Mutating an antibody against a Chloroflexota dioxygenase

The target is 3-phenylpropionate/trans-cinnamate dioxygenase from Chloroflexota, possibly one domain of it: MTDGFKVAEVGDVEPGQMIMVEVKSEQILLANVDGEIFAVNGVCTHAGCSLYGGGLEGNLVECPCHIAVFDVKTGAAISGPAMESIESYPVRIDGKDVIVTLE

The starting antibody Fv, with each chain numbered sequentially: VH: EVQLLESGGGLVQPGGSLRLSCAVSGISVSKHATNWVRQAPGKGLEWIGIISLIGNTYYATWAKGRFTISRDNSKNTVYLQMNSLRAEDTAVYYCARADLESENDWNFGLWGQGTLVTVSS VL: DIQMTQSPSSVSASVGDRVTITCQSSPSVDIYPLSWYQQKPGKAPKLLIYEASTLQSGVPSRFSGSGSGTDFTLTISSLQPEDFATYYCGGSILLRPIWTFGGGTKVEIK

Predicted complex (target, then binder):
């Protein structure tokens, strides 16, 4: 377990919104679901499209390329065409800092 | 048992508008994407567009601007609003979606019976 | 936009014949949304094959699908009387949620 990386501040993503950040060459999607921040890989497993800008409804993010849907809390694939989960990352809040653990 | 039933077809004059309904029973419309597909008499299948499970819509290029897909989750119904209708829009209109066994929304395993739209003066 | 070209546009065949229908796309399509449909006059289409090669539940094993990229094939290994119908492929490209059907192939009694 590493200590993680600061990727954002708490106010950088409002409830119901997402932002994309890059850490160590990884595209990380941060989603705010009802005040809690979750982190998943920002790249759709089906077609390699960016999940940013595809839409967030509750805990569900839709890939804009083929309408694949993932659960941002767990990375689980919910609806096709994607069949593989996306990686989810542990998030902790340290003061105002959003810290994500990679690997 | 999951069923799809299209309605709202009929005779309409060129330039007119018509709203078709796809009533879904046995499963929620918010669990899978729903597609609209049409077929002119004696012609092939033509995809119109899709509404995804989270409510986003996507359209064939020819349909953009004239056709709008929406849904009402409380009525478990998907709609196709058609505007500025022309003679070439005369067709049977189907709604289609994945069946209960499918995890892939592009596997159109369930179809309604279709509703005929005739655009004529 | 995707072009999906089916060949042949019609085929005349006898019961017991092997029938092959091809679907060629421009540009390449993903196998995941690639599917084949059967339609009889006055009826809605019926899904036969999905994800290019997987047989839909309840469809006889004489139907098979293959291919990837730009070239896809539906094969009926031994044509039966109930197989006289029109067949359509359909698919979506890798990076856009846009679907297209092929023009159809009518399988007729010889």
């Amino acid at each position: 377990m590493t200590d993680g990386f600061k990727v954002a501040e708490v106010g950088d993503v409002e409830p119901g919104q997402m932002i994309m950040v890059e850490v160590k060459s990884e595209q990380i999607l941060l989603a705010n679901v009802d005040g809690e921040i979750f982190a998943v890989n920002g790249v759709c497993t089906h077609a390699g499209c960016s999940l940013y800008g595809g839409g967030l409804e509750g805990n569900l993010v839709e890939c804009p390329c083929h309408i694949a849907v993932f659960d941002v809390k767990t990375g689980a694939a919910i609806s096709g065409p994607a069949m593989e989960s996306i990686e989810s990352y542990p998030v902790r809040i340290d003061g105002k800092d959003v810290i994500v653990t990679l690997e | 048992e999951v069923q799809l039933l299209e309605s709202g077809g009929g005779l309409v004059q060129p330039g007119g508008s018509l709203r078709l309904s796809c009533a879904v029973s046995g499963i929620s419309v918010s669990k899978h994407a729903t597609n609209w597909v049409r077929q002119a008499p004696g012609k092939g299948l033509e995809w119109i567009g899709i509404i995804s499970l989270i409510g986003n819509t996507y359209y064939a290029t020819w349909a953009k601007g004239r056709f709008t897909i929406s849904r009402d989750n409380s009525k478990n119904t998907v709609y196709l609003q058609m505007n500025s209708l022309r003679a070439e829009d005369t067709a049977v209109y189907y709604c289609a979606r994945a069946d209960l066994e499918s995890e892939n929304d592009w596997n159109f395993g369930l179809w309604g019976q279709g509703t005929l739209v005739t655009v004529s003066s | 936009d995707i072009q999906m070209t089916q060949s042949p546009s019609s085929v005349s065949a006898s019961v017991g014949d092997r029938v092959t229908i091809t679907c060629q796309s421009s540009p390449s399509v993903d196998i995941y949304p690639l599917s084949w449909y059967q339609q009889k006059p006055g009826k809605a289409p019926k899904l036969l094959i999905y994800e290019a090669s997987t047989l839909q539940s309840g469809v006889p094993s004489r139907f098979s699908g293959s291919g990837s990229g730009t070239d896809f094939t539906l094969t009926i290994s031994s044509l039966q009387p109930e197989d006289f119908a029109t067949y359509y492929c359909g698919g979506s490209i890798l990076l856009r949620p846009i679907w297209t059907f092929g023009g159809g192939t009518k399988v007729e009694i010889k």

All structures and changes in binding described here are computed, and none has been confirmed by measurement.

What does heavy N56G/S102D/E103R/D105P do to the starting design? It is predicted to strengthen binding and becomes the running best. In CDR-H3, R103 trades packing on target M83 for hydrogen bonds to the A77 backbone and S79, keeping the backbone bond to G80. P105 gives up a bond to target S79 but packs on I67 and G80, possibly stiffening the loop too. Heavy G56 loses its bonds to target G54 and E62, and D102 makes no steady contact. The gain belongs to the set.

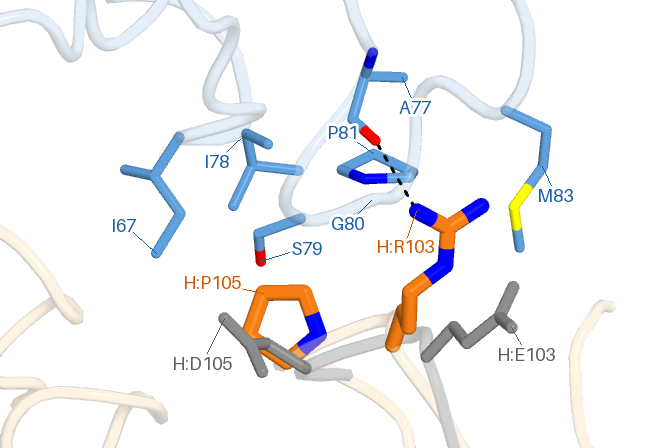
Heavy E103R/D105P near target I67, S79, G80 and M83, with old side chains gray, new ones orange and target residues blue. In every panel, a dashed line is a polar contact in that particular model; some don't hold up in repeat predictions, and the text doesn't count them.

How does heavy Y58T/P105A with light Y32I/L94M fare? The modelled interaction gets much weaker. Heavy T58, in CDR-H2, loses tyrosine's hydrogen bond to target E62 and most of its contact with I67, while A105 only grazes G80. Light I32 loses a backbone bond to target H66, and M94 stops packing there. The smaller heavy side chains probably leave I67 poorly covered.

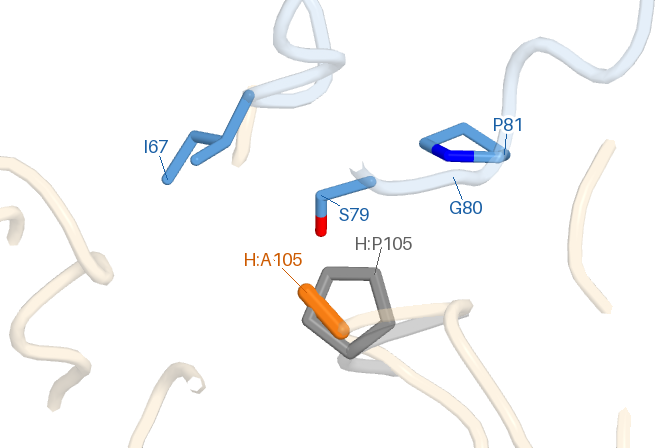
Heavy P105A beside target I67, S79, G80 and P81.

What about heavy I54L/N104D/P105D with light Y32F? Predicted binding weakens sharply. Heavy L54 shifts its packing from target G55 toward V69, and D105 loses proline's fit against I67 and G80, while R103 drops its bond to S79. Heavy D104 and light F32 keep their predecessors' contacts, so suspicion falls mainly on heavy positions 54 and 105.

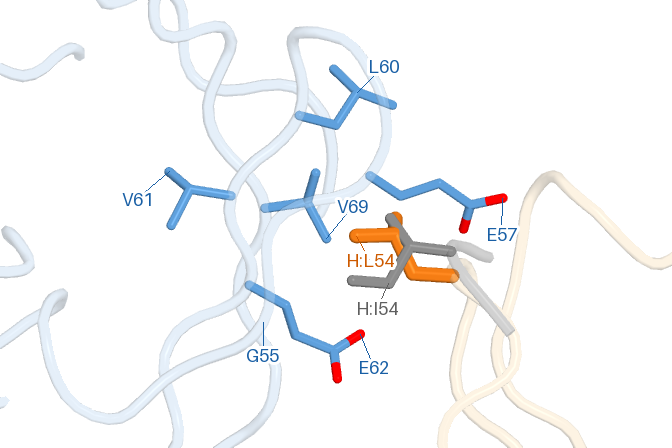
Heavy I54L among target G55, E57, L60, E62 and V69.

What happens with heavy S52L and light L94I? The modelled interaction is far weaker, and no reliable pose emerges. Heavy S52 had hydrogen-bonded to target E62, which a leucine side chain cannot do. Light L94 had packed on target H66, where isoleucine's earlier branch may fit differently. Either could be responsible.

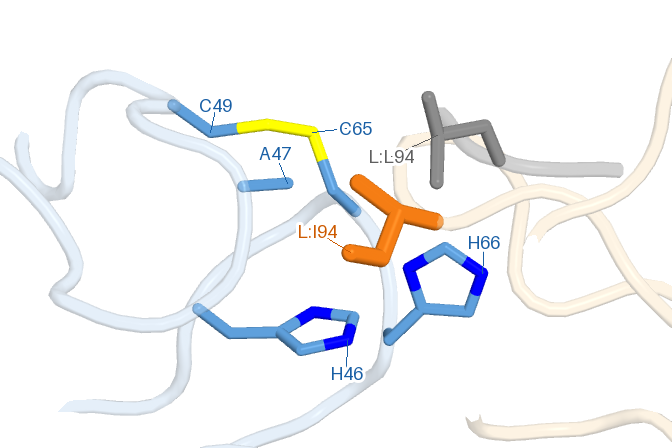
Light L94I near target H46, C65 and H66, with the mutant laid onto the earlier pose.

How does heavy L53I with light I93D/R96Q compare? The modelled interaction gets stronger, making this the running best. Heavy I53 still packs on target V69 and now reaches S79, perhaps a better fit for its shape. In CDR-L3, D93 keeps the backbone bond to target H66, while Q96 loses the one to C65. Light Y32 and L94 also lose bonds to H66 in this model, so the contacts explain the gain only partly.

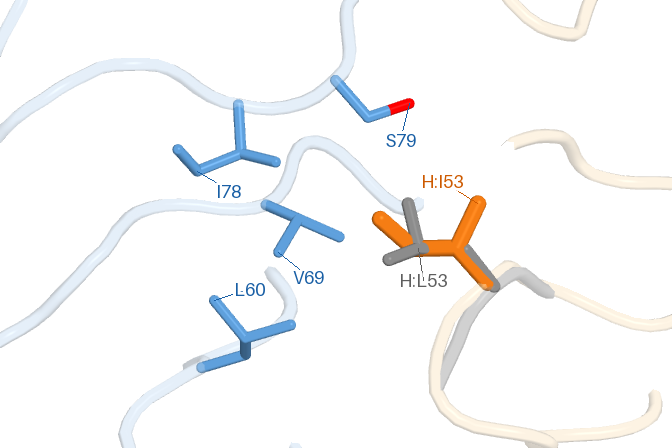
Heavy L53I beside target L60, V69, I78 and S79.

What comes of heavy N104D with light Y32L? The pair is predicted to strengthen binding and takes over as the running best. Light L32, in CDR-L1, packs on target H46 and H66, where tyrosine lay against H46 and P81. A compact nonpolar side chain may sit better against these histidines. Heavy D104 packs on target P81 as asparagine did, though its charge could also contribute.

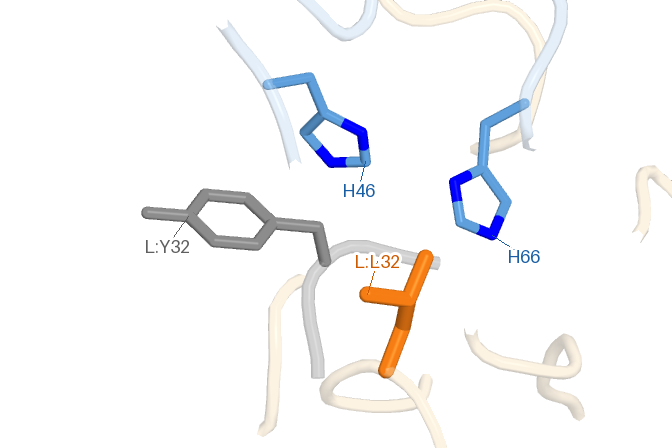
Light Y32L beside target H46 and H66, with the old binder laid onto the new pose.

What is the effect of heavy A33P/G56N/D102S? Predicted binding weakens, so the running best stays. P33, in CDR-H1, packs on target I67, which alanine only brushed, and N56 regains a hydrogen bond to E62. S102 still makes no steady contact. However, heavy W106 loses its bond to the target H66 backbone and its packing on P81, which may outweigh the additions.

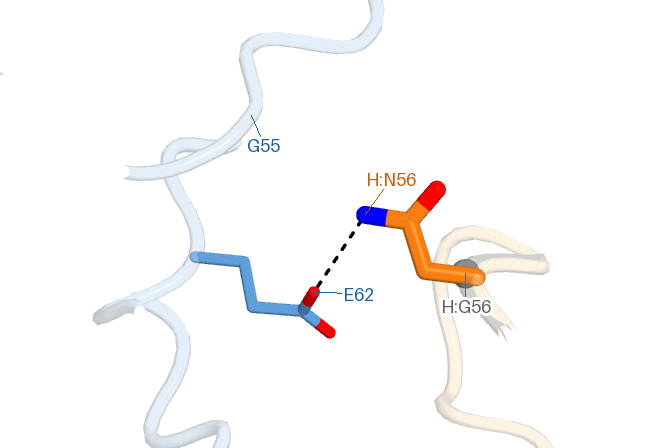
Heavy G56N near target G55 and E62.

And heavy A33P with light L95I? The modelled interaction is about unchanged, and neither mutation is kept. Heavy P33 again packs on target I67, while light I95 loosens leucine's contact with C65. The effects may be small or may cancel. This suggests that the previous loss owed more to reversing heavy positions 56 and 102.

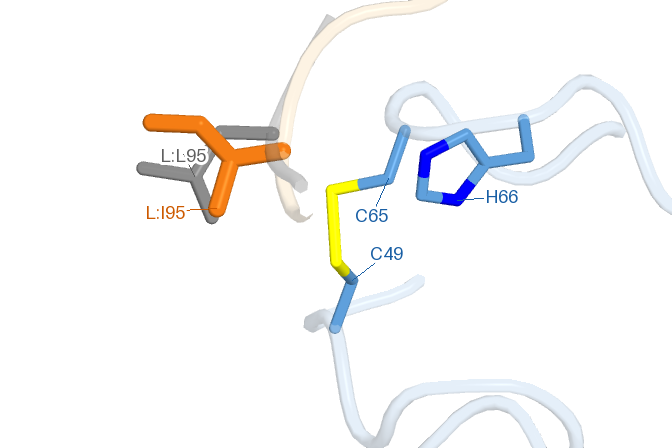
Light L95I near target C49, C65 and H66.

Where does heavy W106Y with light Q96N lead? It is predicted to weaken binding greatly. Heavy W106 bonded to the target H66 backbone and packed on H66, I67 and P81, whereas tyrosine hardly reaches the surface. Light L32 also loses its packing on H66, though light S92 gains a bond there. Light position 96 is marginal before and after, so losing the broad indole ring is the likelier cause.

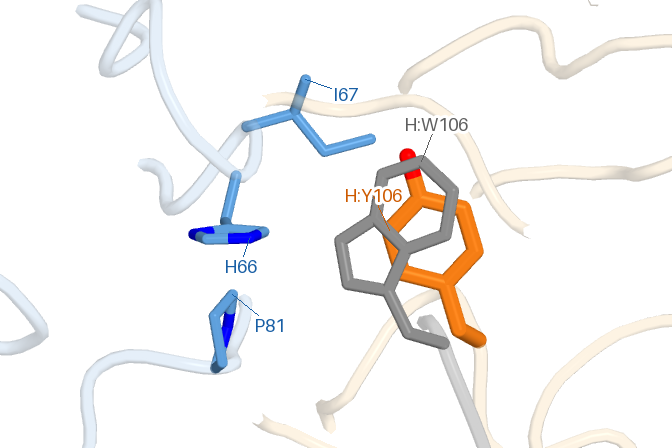
Heavy W106Y beside target H66, I67 and P81.

What does heavy I50N/Y58W with light L32F/L94I do? The modelled interaction gets much weaker. Polar heavy N50 gives up isoleucine's packing on target I67. Heavy W58 still covers I67 but loses the bond to E62. Light F32 swaps packing on target H66 for a backbone bond, and I94 retains its own. The heavy-chain losses offer the clearest explanation.

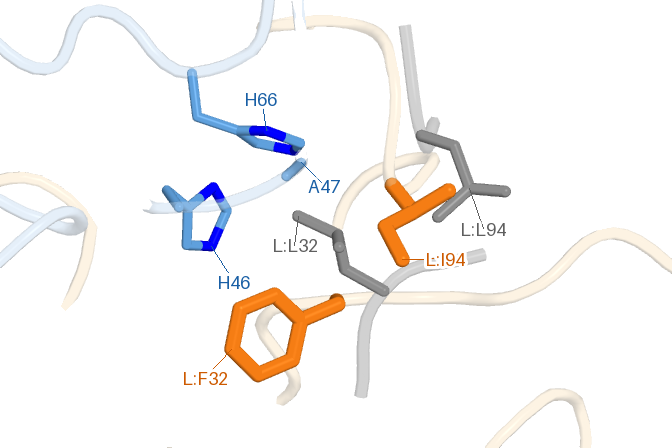
Light L94I and L32F near target H46, A47 and H66.

How does heavy I54K/D104Y/P105E with light L95F perform? Predicted binding falls steeply, with no dependable pose. Heavy I54 had lain across target G55, E57, L60, E62 and V69. Lysine might seem suited to the glutamates, but this patch is partly nonpolar. Heavy E105 also puts a charge where proline packed, and bulky rings replace heavy D104 and light L95, at target P81 and C65. No single cause can be separated.

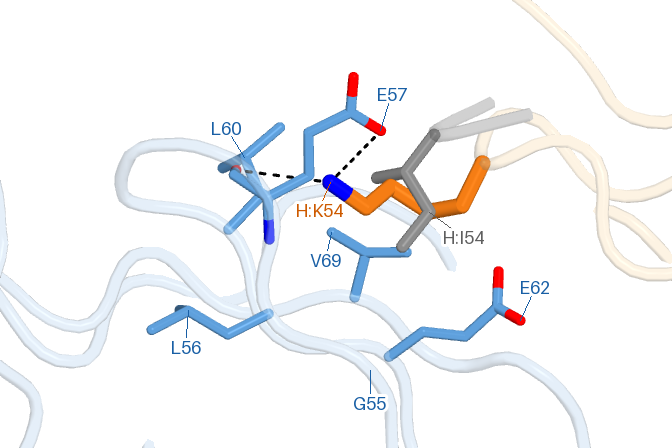
Heavy I54K among target G55, E57, L60, E62 and V69.

What about heavy S52N/I54V/W106I with light L95M? The modelled interaction is far weaker, and the binding pose is uncertain. The mutations replace the small serine at target E62, shorten the side chain over L60, remove the ring spanning H66 and P81, and alter the contact at C65. Lost packing is a plausible reason.

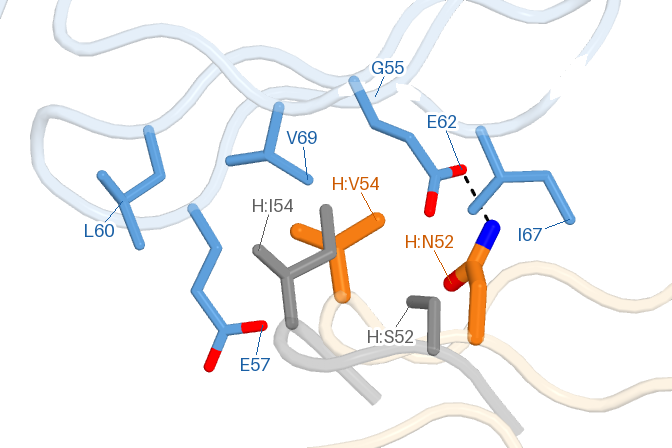
Heavy I54V/S52N near target L60, E62, I67 and V69.

What follows from heavy R103L/P105Y with light L95F? A large weakening of binding is predicted. Heavy L103 exchanges arginine's bonds to the target A77 and I78 backbone for packing on M83. Heavy Y105 rests on S79 instead of I67, G80 and P81, and W106 stops packing on H66. Light F95 still meets target C65. The bulky tyrosine may displace CDR-H3.

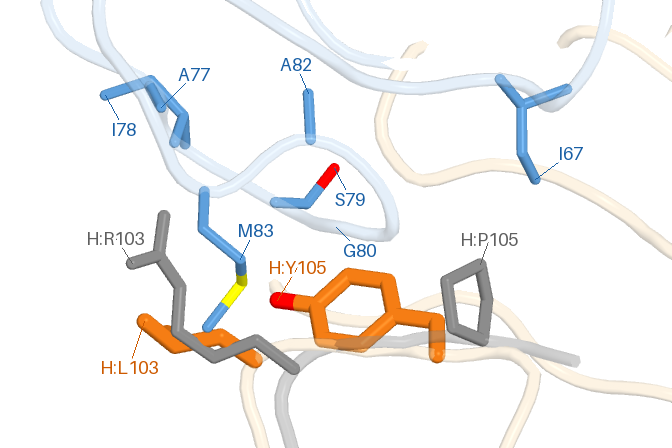
Heavy R103L/P105Y near target I67, A77, S79, G80 and M83.

And heavy R103P with light L95I? Predicted binding holds about level, and the running best stays. Like leucine, heavy P103 loses the bonds to target A77 and I78, packs on M83 and keeps the backbone bond to G80. Light I95 packs on target C65 here. Arginine therefore looks dispensable, which points toward P105Y in the previous mutant.

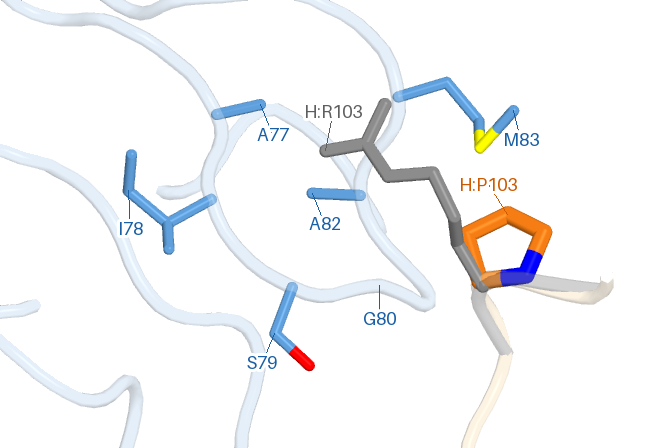
Heavy R103P beside target A77, I78, G80 and M83.

How does heavy A33P/Y58F/D104S with light Q96E fare? The modelled interaction weakens greatly. Heavy F58 packs on target I67, as does P33, but lacks the hydroxyl that bonded to E62. Heavy S104 slips off target P81, and R103 and P105 lose their hold on G80, despite new bonds from heavy H32 to S79 and heavy E101 to G80. Light E96 remains peripheral. Both the missing hydroxyl and the rearranged loop may matter.

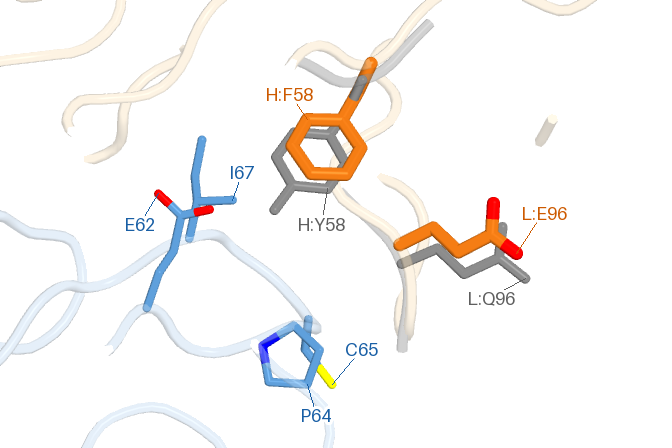
Heavy Y58F and light Q96E near target E62, P64, C65 and I67.

The best design overall carries heavy L53I/N56G/S102D/E103R/N104D/D105P and light Y32L/I93D/R96Q. It has a confidently modelled interface and is predicted to bind far more strongly than the start: VH: EVQLLESGGGLVQPGGSLRLSCAVSGISVSKHATNWVRQAPGKGLEWIGIISIIGGTYYATWAKGRFTISRDNSKNTVYLQMNSLRAEDTAVYYCARADLEDRDPWNFGLWGQGTLVTVSS VL: DIQMTQSPSSVSASVGDRVTITCQSSPSVDILPLSWYQQKPGKAPKLLIYEASTLQSGVPSRFSGSGSGTDFTLTISSLQPEDFATYYCGGSDLLQPIWTFGGGTKVEIK

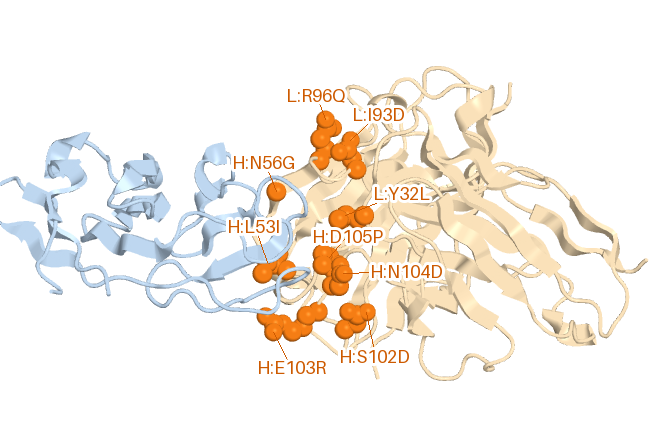
The whole final complex, with the target pale blue, the binder pale orange and side chains that differ from the start as orange spheres.

So what does this target want? On its strands, the predictions favor hydroxyls at heavy S52 and Y58 to bond with target E62, and isoleucines at heavy 50, 53 and 54 to cover target I67, V69 and L60. On its loops, they favor heavy P105 and W106 against target H66, I67 and P81, with heavy D104 alongside and a backbone bond from heavy 103, arginine or proline, to target G80. The light chain contributes compact L32 at target H46 and H66, backbone bonds from D93 and L94 to H66, and nonpolar L95 and P97 at C65.

The predictions argue against removing those hydroxyls, shrinking heavy W106, or replacing heavy I54 or P105. Every such mutant fared much worse, although each carried other mutations, so the case for any one position remains an inference.